User: The target is a recombinase family protein from Eubacteriales.

Target sequence: MKTKAYAYIGIKNGSSDSIEHQKKAIKEYCDKRQITDIEYFNVTRNKSVRDSDAYKIMLEKMSEDKGSERIFVALDLSNVTRNLEEWIKIEEDLKRLGVKCHMTANGPIALSPEGFHMLQCNS

Starting nanobody, numbered sequentially: QVQLVESGGGLVQAGGTLKLSCAASGSISNVAFLAWYRQAPGKQRELVASIDADGDTDYADSVKGRFTISKDNAENTLYLRMNSLKPEDTAVYYCKALITRYGELVHYWGQGTQVTVSS

Predicted starting complex, target first:
């Protein structure tokens, strides 16, 4: 079963990580894991990410891709969004689709279960 | 295992000031977000203020200019200083942390502290 990477490229004005830098980091991350099927999505940061055409298209493609193990890949959380409520919605989207989350800075990141009332992690 | 404990709530007159604290027990490192939420009776829990790992802050429009979020990394403590309090600020205030743990982003909540603003 082959893995497809859906690569999130955060775009903002100014001197943050360039598109080229993010793509290079993601490519290297995927190569180390023998993931060659990578599709890149250029998403504007610091706007409503969930209203971005690129983000919507990414989610649509993820939902249609039933024959692959699917991962969401970004450089780090700050390149995805600096808005906490927006991140929570993105996290919910990925969980709903069964897509695994990877940050090149941290490796695979398991998204937490929905239980919000307790500070525990037992079975 | 991280626990979040809020303190500093209470009854205050409109126009008054309160400072909420949220002490984290256990090890927290590389915290992605720290935040205060609130929930008034019969309403959904809402974000009041957040601070990210770089120290960048964000506020709900209803509290901008009146509330200040801050953190003390040495004490593992998050603060919310609330000035010019209004009766509509009455709610249970919750501390929240989004923390990286074993390659995992984990959502932690405190138990809440009551803030009551009388007119």
């Amino acid at each position: 079963m082959k893995t497809k990477a859906y690569a999130y490229i955060g775009i903002k004005n100014g001197s943050s990580d360039s598109i080229e830098h993010q793509k290079k980091a993601i490519k290297e991350y995927c190569d180390k894991r023998q993931i060659t099927d990578i599709e890149y999505f250029n998403v504007t940061r610091n706007k409503s990410v969930r209203d971005s055409d690129a983000y919507k298209i990414m989610l649509e493609k993820m939902s249609e891709d039933k024959g692959s193990e699917r991962i969401f890949v970004a450089l780090d959380l700050s390149n995805v969004t600096r808005n906490l409520e927006e991140w929570i919605k993105i996290e919910e989207d990925l969980k709903r689709l069964g897509v695994k989350c990877h940050m090149t800075a941290n490796g695979p990141i398991a998204l937490s279960p929905e239980g919000f009332h307790m500070l525990q992690c037992n079975s | 295992q991280v626990q979040l404990v809020e303190s500093g709530g209470g009854l205050v007159q409109a126009g008054g000031t309160l400072k909420l604290s949220c002490a984290a027990s256990g090890s927290i490192s590389n915290v992605a977000f720290l935040a205060w939420y609130r929930q008034a009776p019969g309403k959904q829990r809402e974000l009041v203020a957040s601070i990210d790992a770089d120290g960048d802050t964000d506020y709900a429009d209803s509290v901008k200019g009146r509330f200040t979020i801050s953190k003390d990394n040495a004490e593992n403590t998050l603060y919310l200083r609330m000035n010019s309090l209004k009766p509509e600020d009455t709610a249970v205030y919750y501390c929240k942390a989004l923390i990286t743990r074993y390659g995992e982003l984990v959502h932690y909540w405190g138990q809440g502290t009551q803030v009551t603003v009388s007119s």

All structures and effects on binding here are computational predictions, not measurements.

Is predicted binding preserved, improved or reduced by Asp52Ala/His107Tyr in the nanobody?

Advisor: Greatly improved, so this variant becomes the incumbent. In CDR3, His107 hydrogen-bonds to target Glu91 and touches Phe116. Tyrosine keeps both, adds a hydrogen bond to Trp87 and reaches Ile88 and His117. In CDR2, Ala52 gives up a salt bridge to target Arg82, as does the neighboring Asp54, while binder Phe33 gains contact with target Thr81 and Trp87. The larger ring at 107 plausibly helps, but neither swap appears alone.

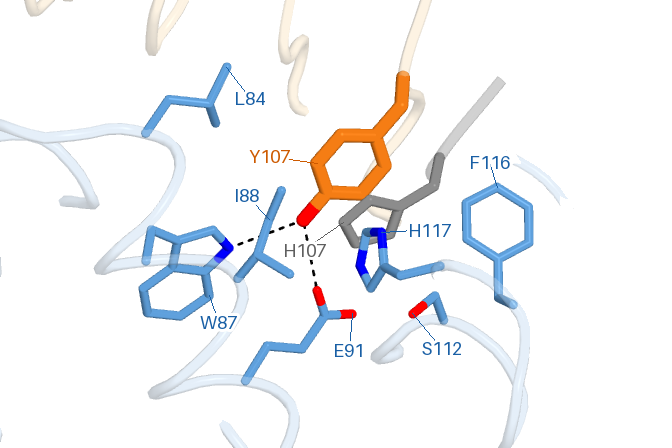
His107Tyr near target Trp87, Glu91 and Phe116, with the old side chain gray, the new one orange and target residues blue. Dashes in these pictures mark polar contacts in a single prediction; the description keeps to bonds found in a majority of the models.

User: What is the predicted effect of Ser50Thr/Gly103Leu?

Advisor: Decline. Ser50 in CDR2 hydrogen-bonds to the target backbone at Arg82 and Leu84, and threonine keeps only the Leu84 bond. Leu103 in CDR3 retains glycine's backbone bond to target Ala110 and adds contact with Pro108. The lost bond may outweigh that addition, though either swap could be responsible.

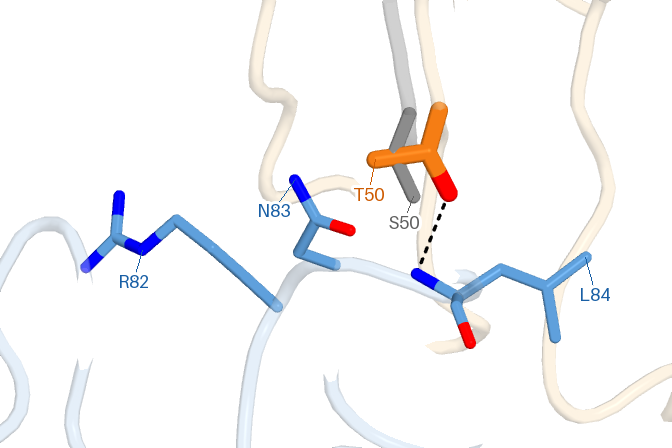
Ser50Thr beside target Arg82, Asn83 and Leu84.

User: A colleague expects Asp54Ser/Leu98Ile to bind more poorly than the incumbent. Do the predictions agree?

Advisor: Yes, by a wide margin, and no reliable complex emerges. In the incumbent, Asp54 forms a salt bridge with target Lys12, and Leu98 in CDR3 rests against target Leu77, Leu84 and Trp87. Serine removes the charge, while isoleucine branches closer to the backbone and may fit that hydrophobic patch less well.

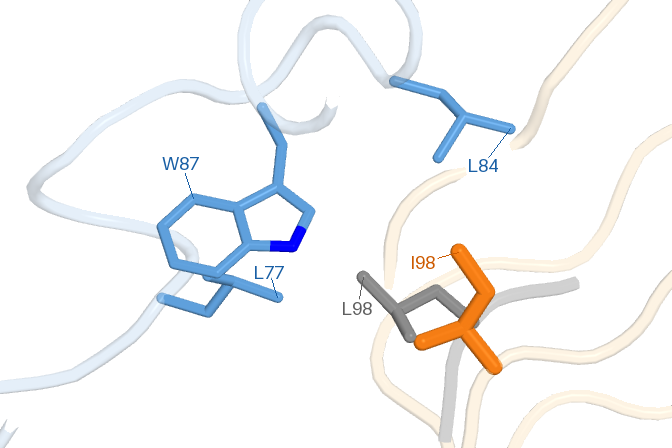
Leu98Ile with target Leu77, Leu84 and Trp87.

User: Should Phe33Tyr/Glu104Trp count as a predicted gain in binding?

Advisor: No, it is a large loss, with no dependable placement on the target. Phe33 in CDR1 nestles among target Leu77, Thr81, Arg82, Asn83, Leu84 and Trp87, where an extra hydroxyl may lack room. Glu104 in CDR3 only grazes target Ile109 and Ala110, but tryptophan's bulk could also interfere.

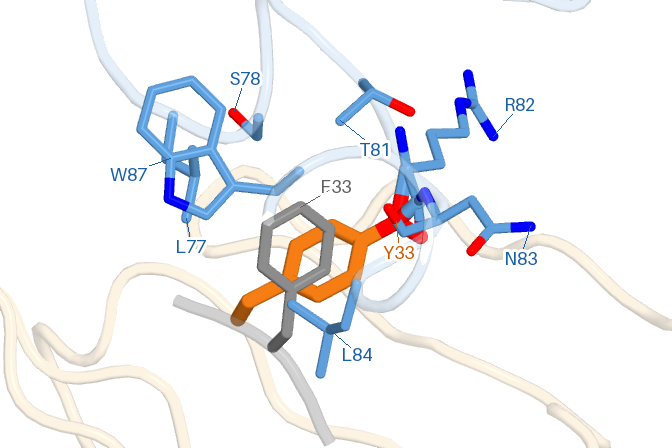
Phe33Tyr among target Leu77, Arg82, Leu84 and Trp87.

User: Would you estimate that Ala35Tyr improves, impairs or maintains binding?

Advisor: It likely impairs it severely, and the predicted binding mode becomes uncertain. The methyl group of Ala35 in CDR1 sits against target Leu84. This swap stands alone, and a reasonable inference is that the space cannot hold an aromatic ring.

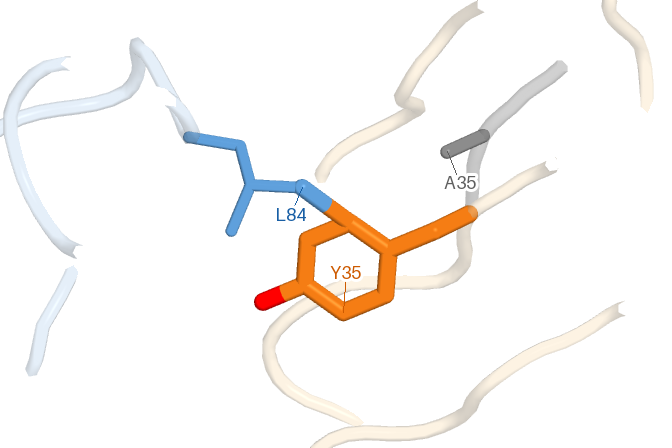
Ala35Tyr next to target Leu84.

User: Does Asp54Glu/Gly103Asn preserve, improve or reduce predicted binding?

Advisor: It reduces it. The longer Glu54 trades the salt bridge with target Lys12 for one with Arg82, plus a hydrogen bond to Ser78. Asn103 keeps the backbone bond to target Ala110. Meanwhile, binder Ala32 loses target Leu77, and Phe33 loses Thr81 and Trp87. The new polar contacts may not repay that looser CDR1 packing.

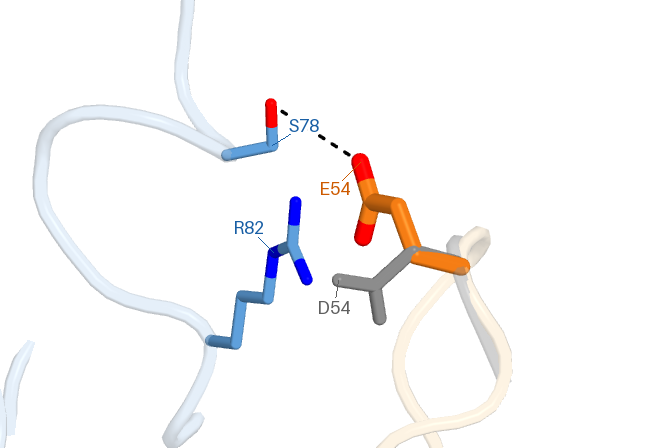
Asp54Glu near target Ser78 and Arg82, with the old binder laid onto the new pose.

User: What verdict describes the computed effect of Phe33Tyr/Asp54Pro?

Advisor: Decline, and a steep one, leaving no trustworthy arrangement of the pair. Proline cannot form Asp54's salt bridge with target Lys12 and constrains the CDR2 backbone. Tyr33 again brings a hydroxyl into a closely surrounded site. Both variants carrying it fare badly, which casts suspicion on it without isolating it.

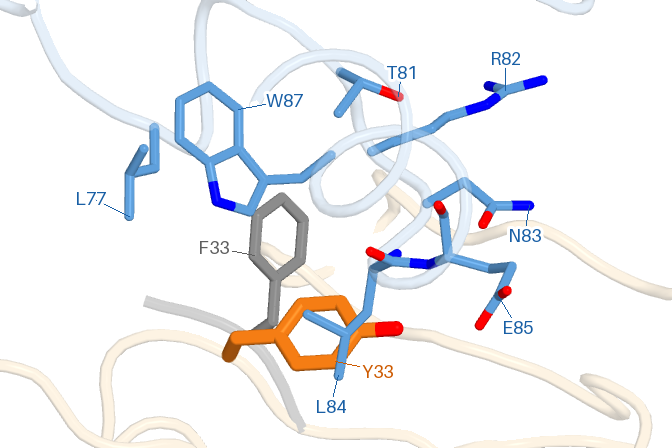
Phe33Tyr near target Leu77, Leu84 and Trp87, with the variant laid onto the earlier design's pose.

User: Is my colleague's hunch that Ser50Tyr binds more poorly than the incumbent supported?

Advisor: Yes, it is predicted to be far poorer and finds no convincing fit. Ser50 lies against target Asn83 while bonding to the backbone on either side. Tyrosine also has a hydroxyl, but holds it much farther out, on a ring that probably cannot fit so near the target's main chain.

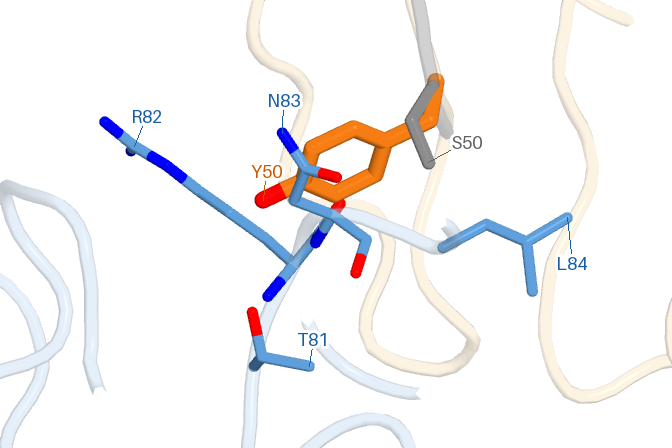
Ser50Tyr by target Arg82, Asn83 and Leu84, with the variant laid onto the earlier design's pose.

User: Is Ala53Ser/Tyr102Arg a gain-of-binding variant in the predictions?

Advisor: Yes, it gains binding and becomes the incumbent. Position 53 in CDR2 only brushes target Ser78 with either side chain, and position 102 in CDR3 has no consistent target contact before or after. Binder Asp54 newly leans on Ser78, but the contacts do not really explain the gain.

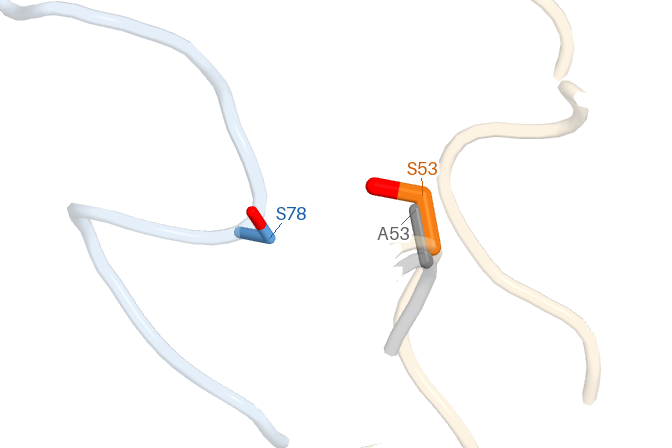
Ala53Ser beside target Ser78.

User: What is your estimate for Asp56Met/Leu105Glu?

Advisor: It likely impairs binding greatly, and the modelled complex is unreliable. Asp56 in CDR2 forms salt bridges with target Lys12 and Arg45, which methionine cannot. Leu105 in CDR3 lies on target Trp87, Ile109 and Leu111, an unfriendly setting for a carboxylate. Each swap appears to oppose the local chemistry.

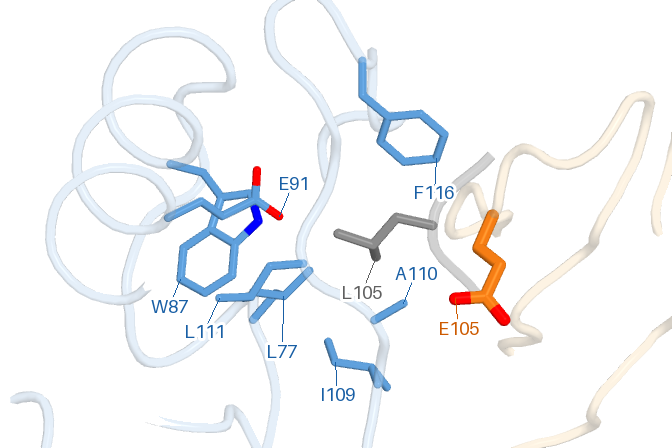
Leu105Glu among target Trp87, Ile109 and Leu111.

User: With Ser50Lys, is predicted binding preserved, improved or reduced?

Advisor: Sharply reduced, with no clear docking position. Lysine replaces the short hydroxyl that bonds to the target backbone at Arg82 and Leu84 with a long, charged chain. Since neutral tyrosine also fares badly here, size seems a better common explanation than charge.

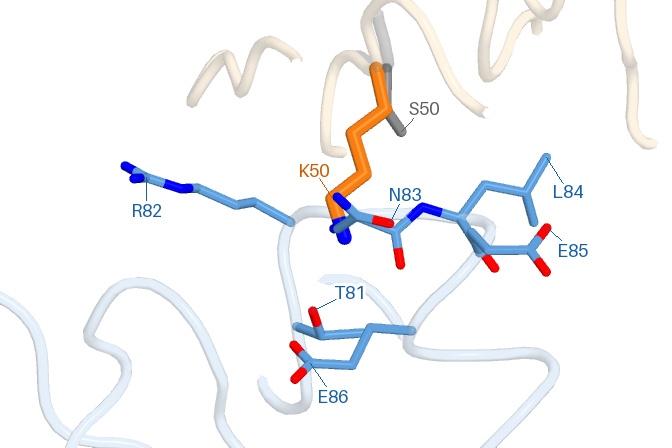
Ser50Lys near target Arg82, Asn83 and Leu84, with the variant laid onto the earlier design's pose.

User: Can you sum up the prediction for Thr100Gln/Gly103Trp?

Advisor: Decline. It is a large one, and the interface cannot be modelled with confidence. Thr100 in CDR3 touches target Asn106, and Gly103 bonds to the backbone of target Ala110. A longer polar chain and a bulky ring might disturb how this loop lies, but their effects cannot be separated.

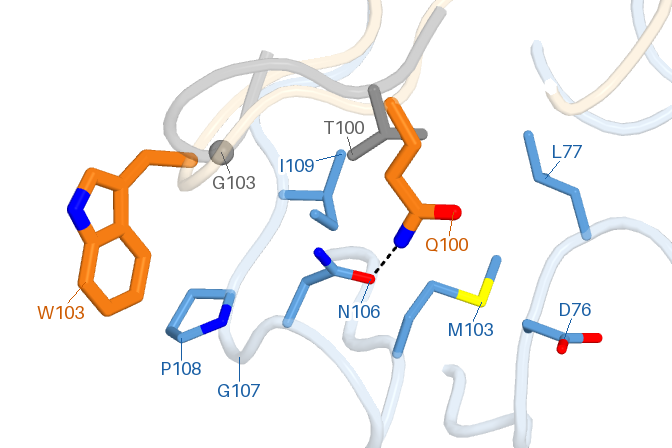
Thr100Gln/Gly103Trp near target Leu77, Asn106, Pro108 and Ile109.

User: My colleague suspects Thr100Val binds more poorly than the incumbent. Is that the prediction?

Advisor: No, it is predicted to bind more strongly and takes over as incumbent. Valine keeps threonine's shape but has a methyl in place of the hydroxyl. It still touches target Asn106 and now meets Leu77 too, suggesting that a nonpolar group suits this spot. The gain comes despite binder Asp56 losing its salt bridge with target Lys12.

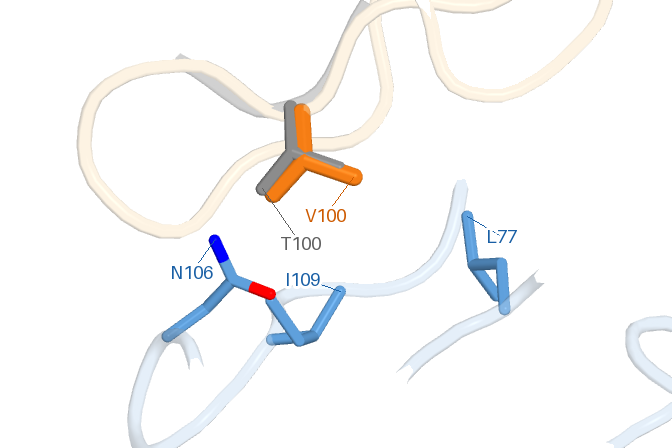
Thr100Val with target Leu77, Asn106 and Ile109.

User: Should Ser50Arg/Gly103Ala be considered a predicted gain?

Advisor: No, it loses heavily and yields no credible complex. Arginine is another large replacement for the serine tucked against the target backbone at Arg82 and Leu84. Given the tyrosine and lysine results, crowding could suffice, although adding a methyl at 103, beside target Ala110, may contribute.

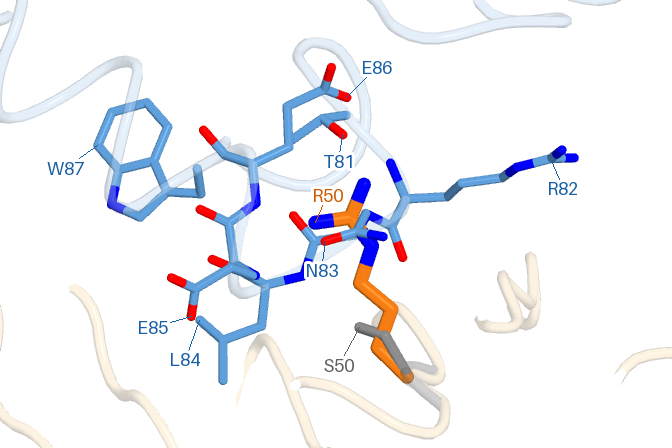
Ser50Arg near target Arg82, Asn83 and Leu84, with the variant laid onto the earlier design's pose.

User: Is Lys96Ser/Tyr107Arg expected to improve, impair or maintain binding?

Advisor: To impair it badly, with the nanobody's placement left in doubt. Lys96 in CDR3 touches target Leu84, which serine may be too short to reach. Arginine at 107 could in principle pair with target Glu91, but lacks the ring that rests on Ile88, Phe116 and His117. Both swaps plausibly sacrifice packing.

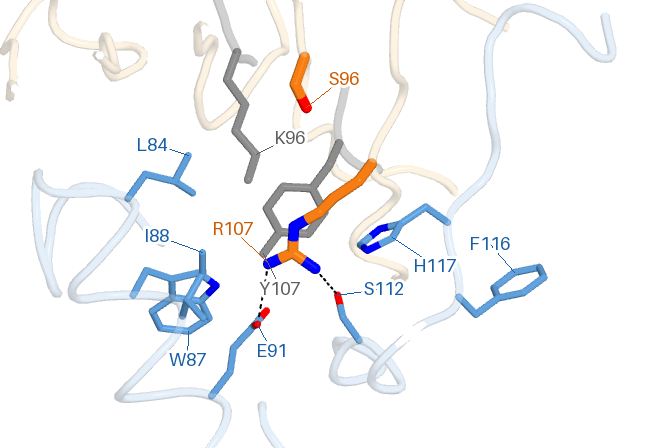
Lys96Ser/Tyr107Arg with target Leu84, Trp87, Glu91 and Phe116.

User: Does predicted binding hold, rise or fall with Gly103Tyr/Glu104Phe?

Advisor: It falls a long way. Tyr103 keeps the backbone bond to target Ala110, and Phe104 only skims Ile109 and Ala110, so the rings add little. Nearby, binder Leu105 loses target Glu91 and Leu111, and Tyr107 loses Phe116. The added bulk may be shifting CDR3 off its useful contacts.

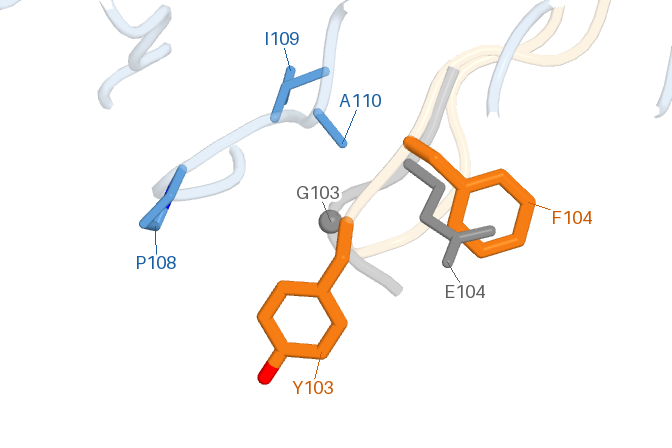
Gly103Tyr/Glu104Phe beside target Pro108, Ile109 and Ala110.

User: What change is predicted for Val100Ile?

Advisor: None, essentially, so the incumbent stays. Isoleucine keeps target Leu77 and Asn106 and also reaches Ile109, and binder Asp56 regains its salt bridge with target Lys12. However, binder Leu98 loses target Leu77 and Trp87, so the gains and losses may cancel.

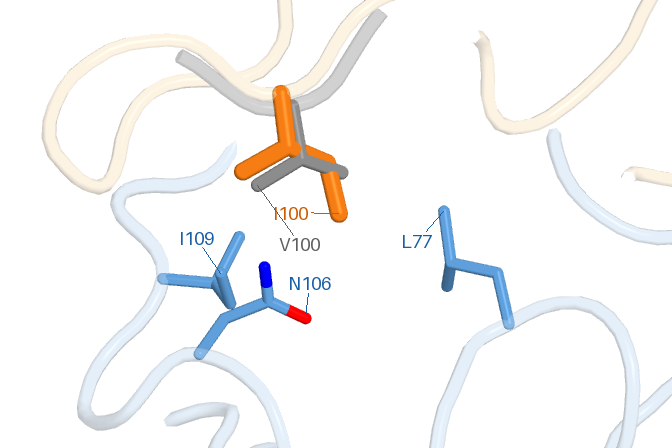
Val100Ile with target Leu77, Asn106 and Ile109.

User: Which design comes out best, and what does this target want from a binder?

Advisor: The best carries Asp52Ala/Ala53Ser/Thr100Val/Tyr102Arg/His107Tyr. It has a confidently modelled interface and is predicted to bind far better than the start.

Final sequence: QVQLVESGGGLVQAGGTLKLSCAASGSISNVAFLAWYRQAPGKQRELVASIASDGDTDYADSVKGRFTISKDNAENTLYLRMNSLKPEDTAVYYCKALIVRRGELVYYWGQGTQVTVSS

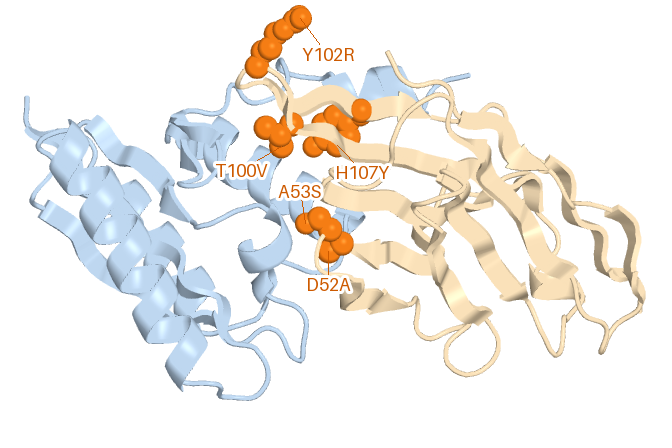
The final complex, with the target pale blue, the binder pale orange and side chains that differ from the start as orange spheres.

The predictions favor closely fitted hydrophobic side chains over target Leu77, Leu84 and Trp87: binder Phe33, Leu98 and Leu105, with a small Ala35 against Leu84. At 100, valine beats threonine, and isoleucine does about as well as valine. Tyr107, which arrives together with Ala52, offers both a ring for target Ile88, Phe116 and His117 and hydrogen bonds to Trp87 and Glu91.

In CDR2, they favor a small Ser50 bonding to the target backbone, and aspartates at 54, 56 and 58 facing the basic target residues Lys12, Arg45 and Arg82. In the framework, Tyr37 and Leu47 meet target Glu85, and Trp109 touches Gln120.

The clearest things to avoid are large side chains at binder positions 35 and 50. Paired swaps also argue, less firmly, against a hydroxyl on Phe33, a charge at 105, aromatic bulk at 104 and replacing Gly103. An added contact seems worthwhile only when the surrounding packing survives.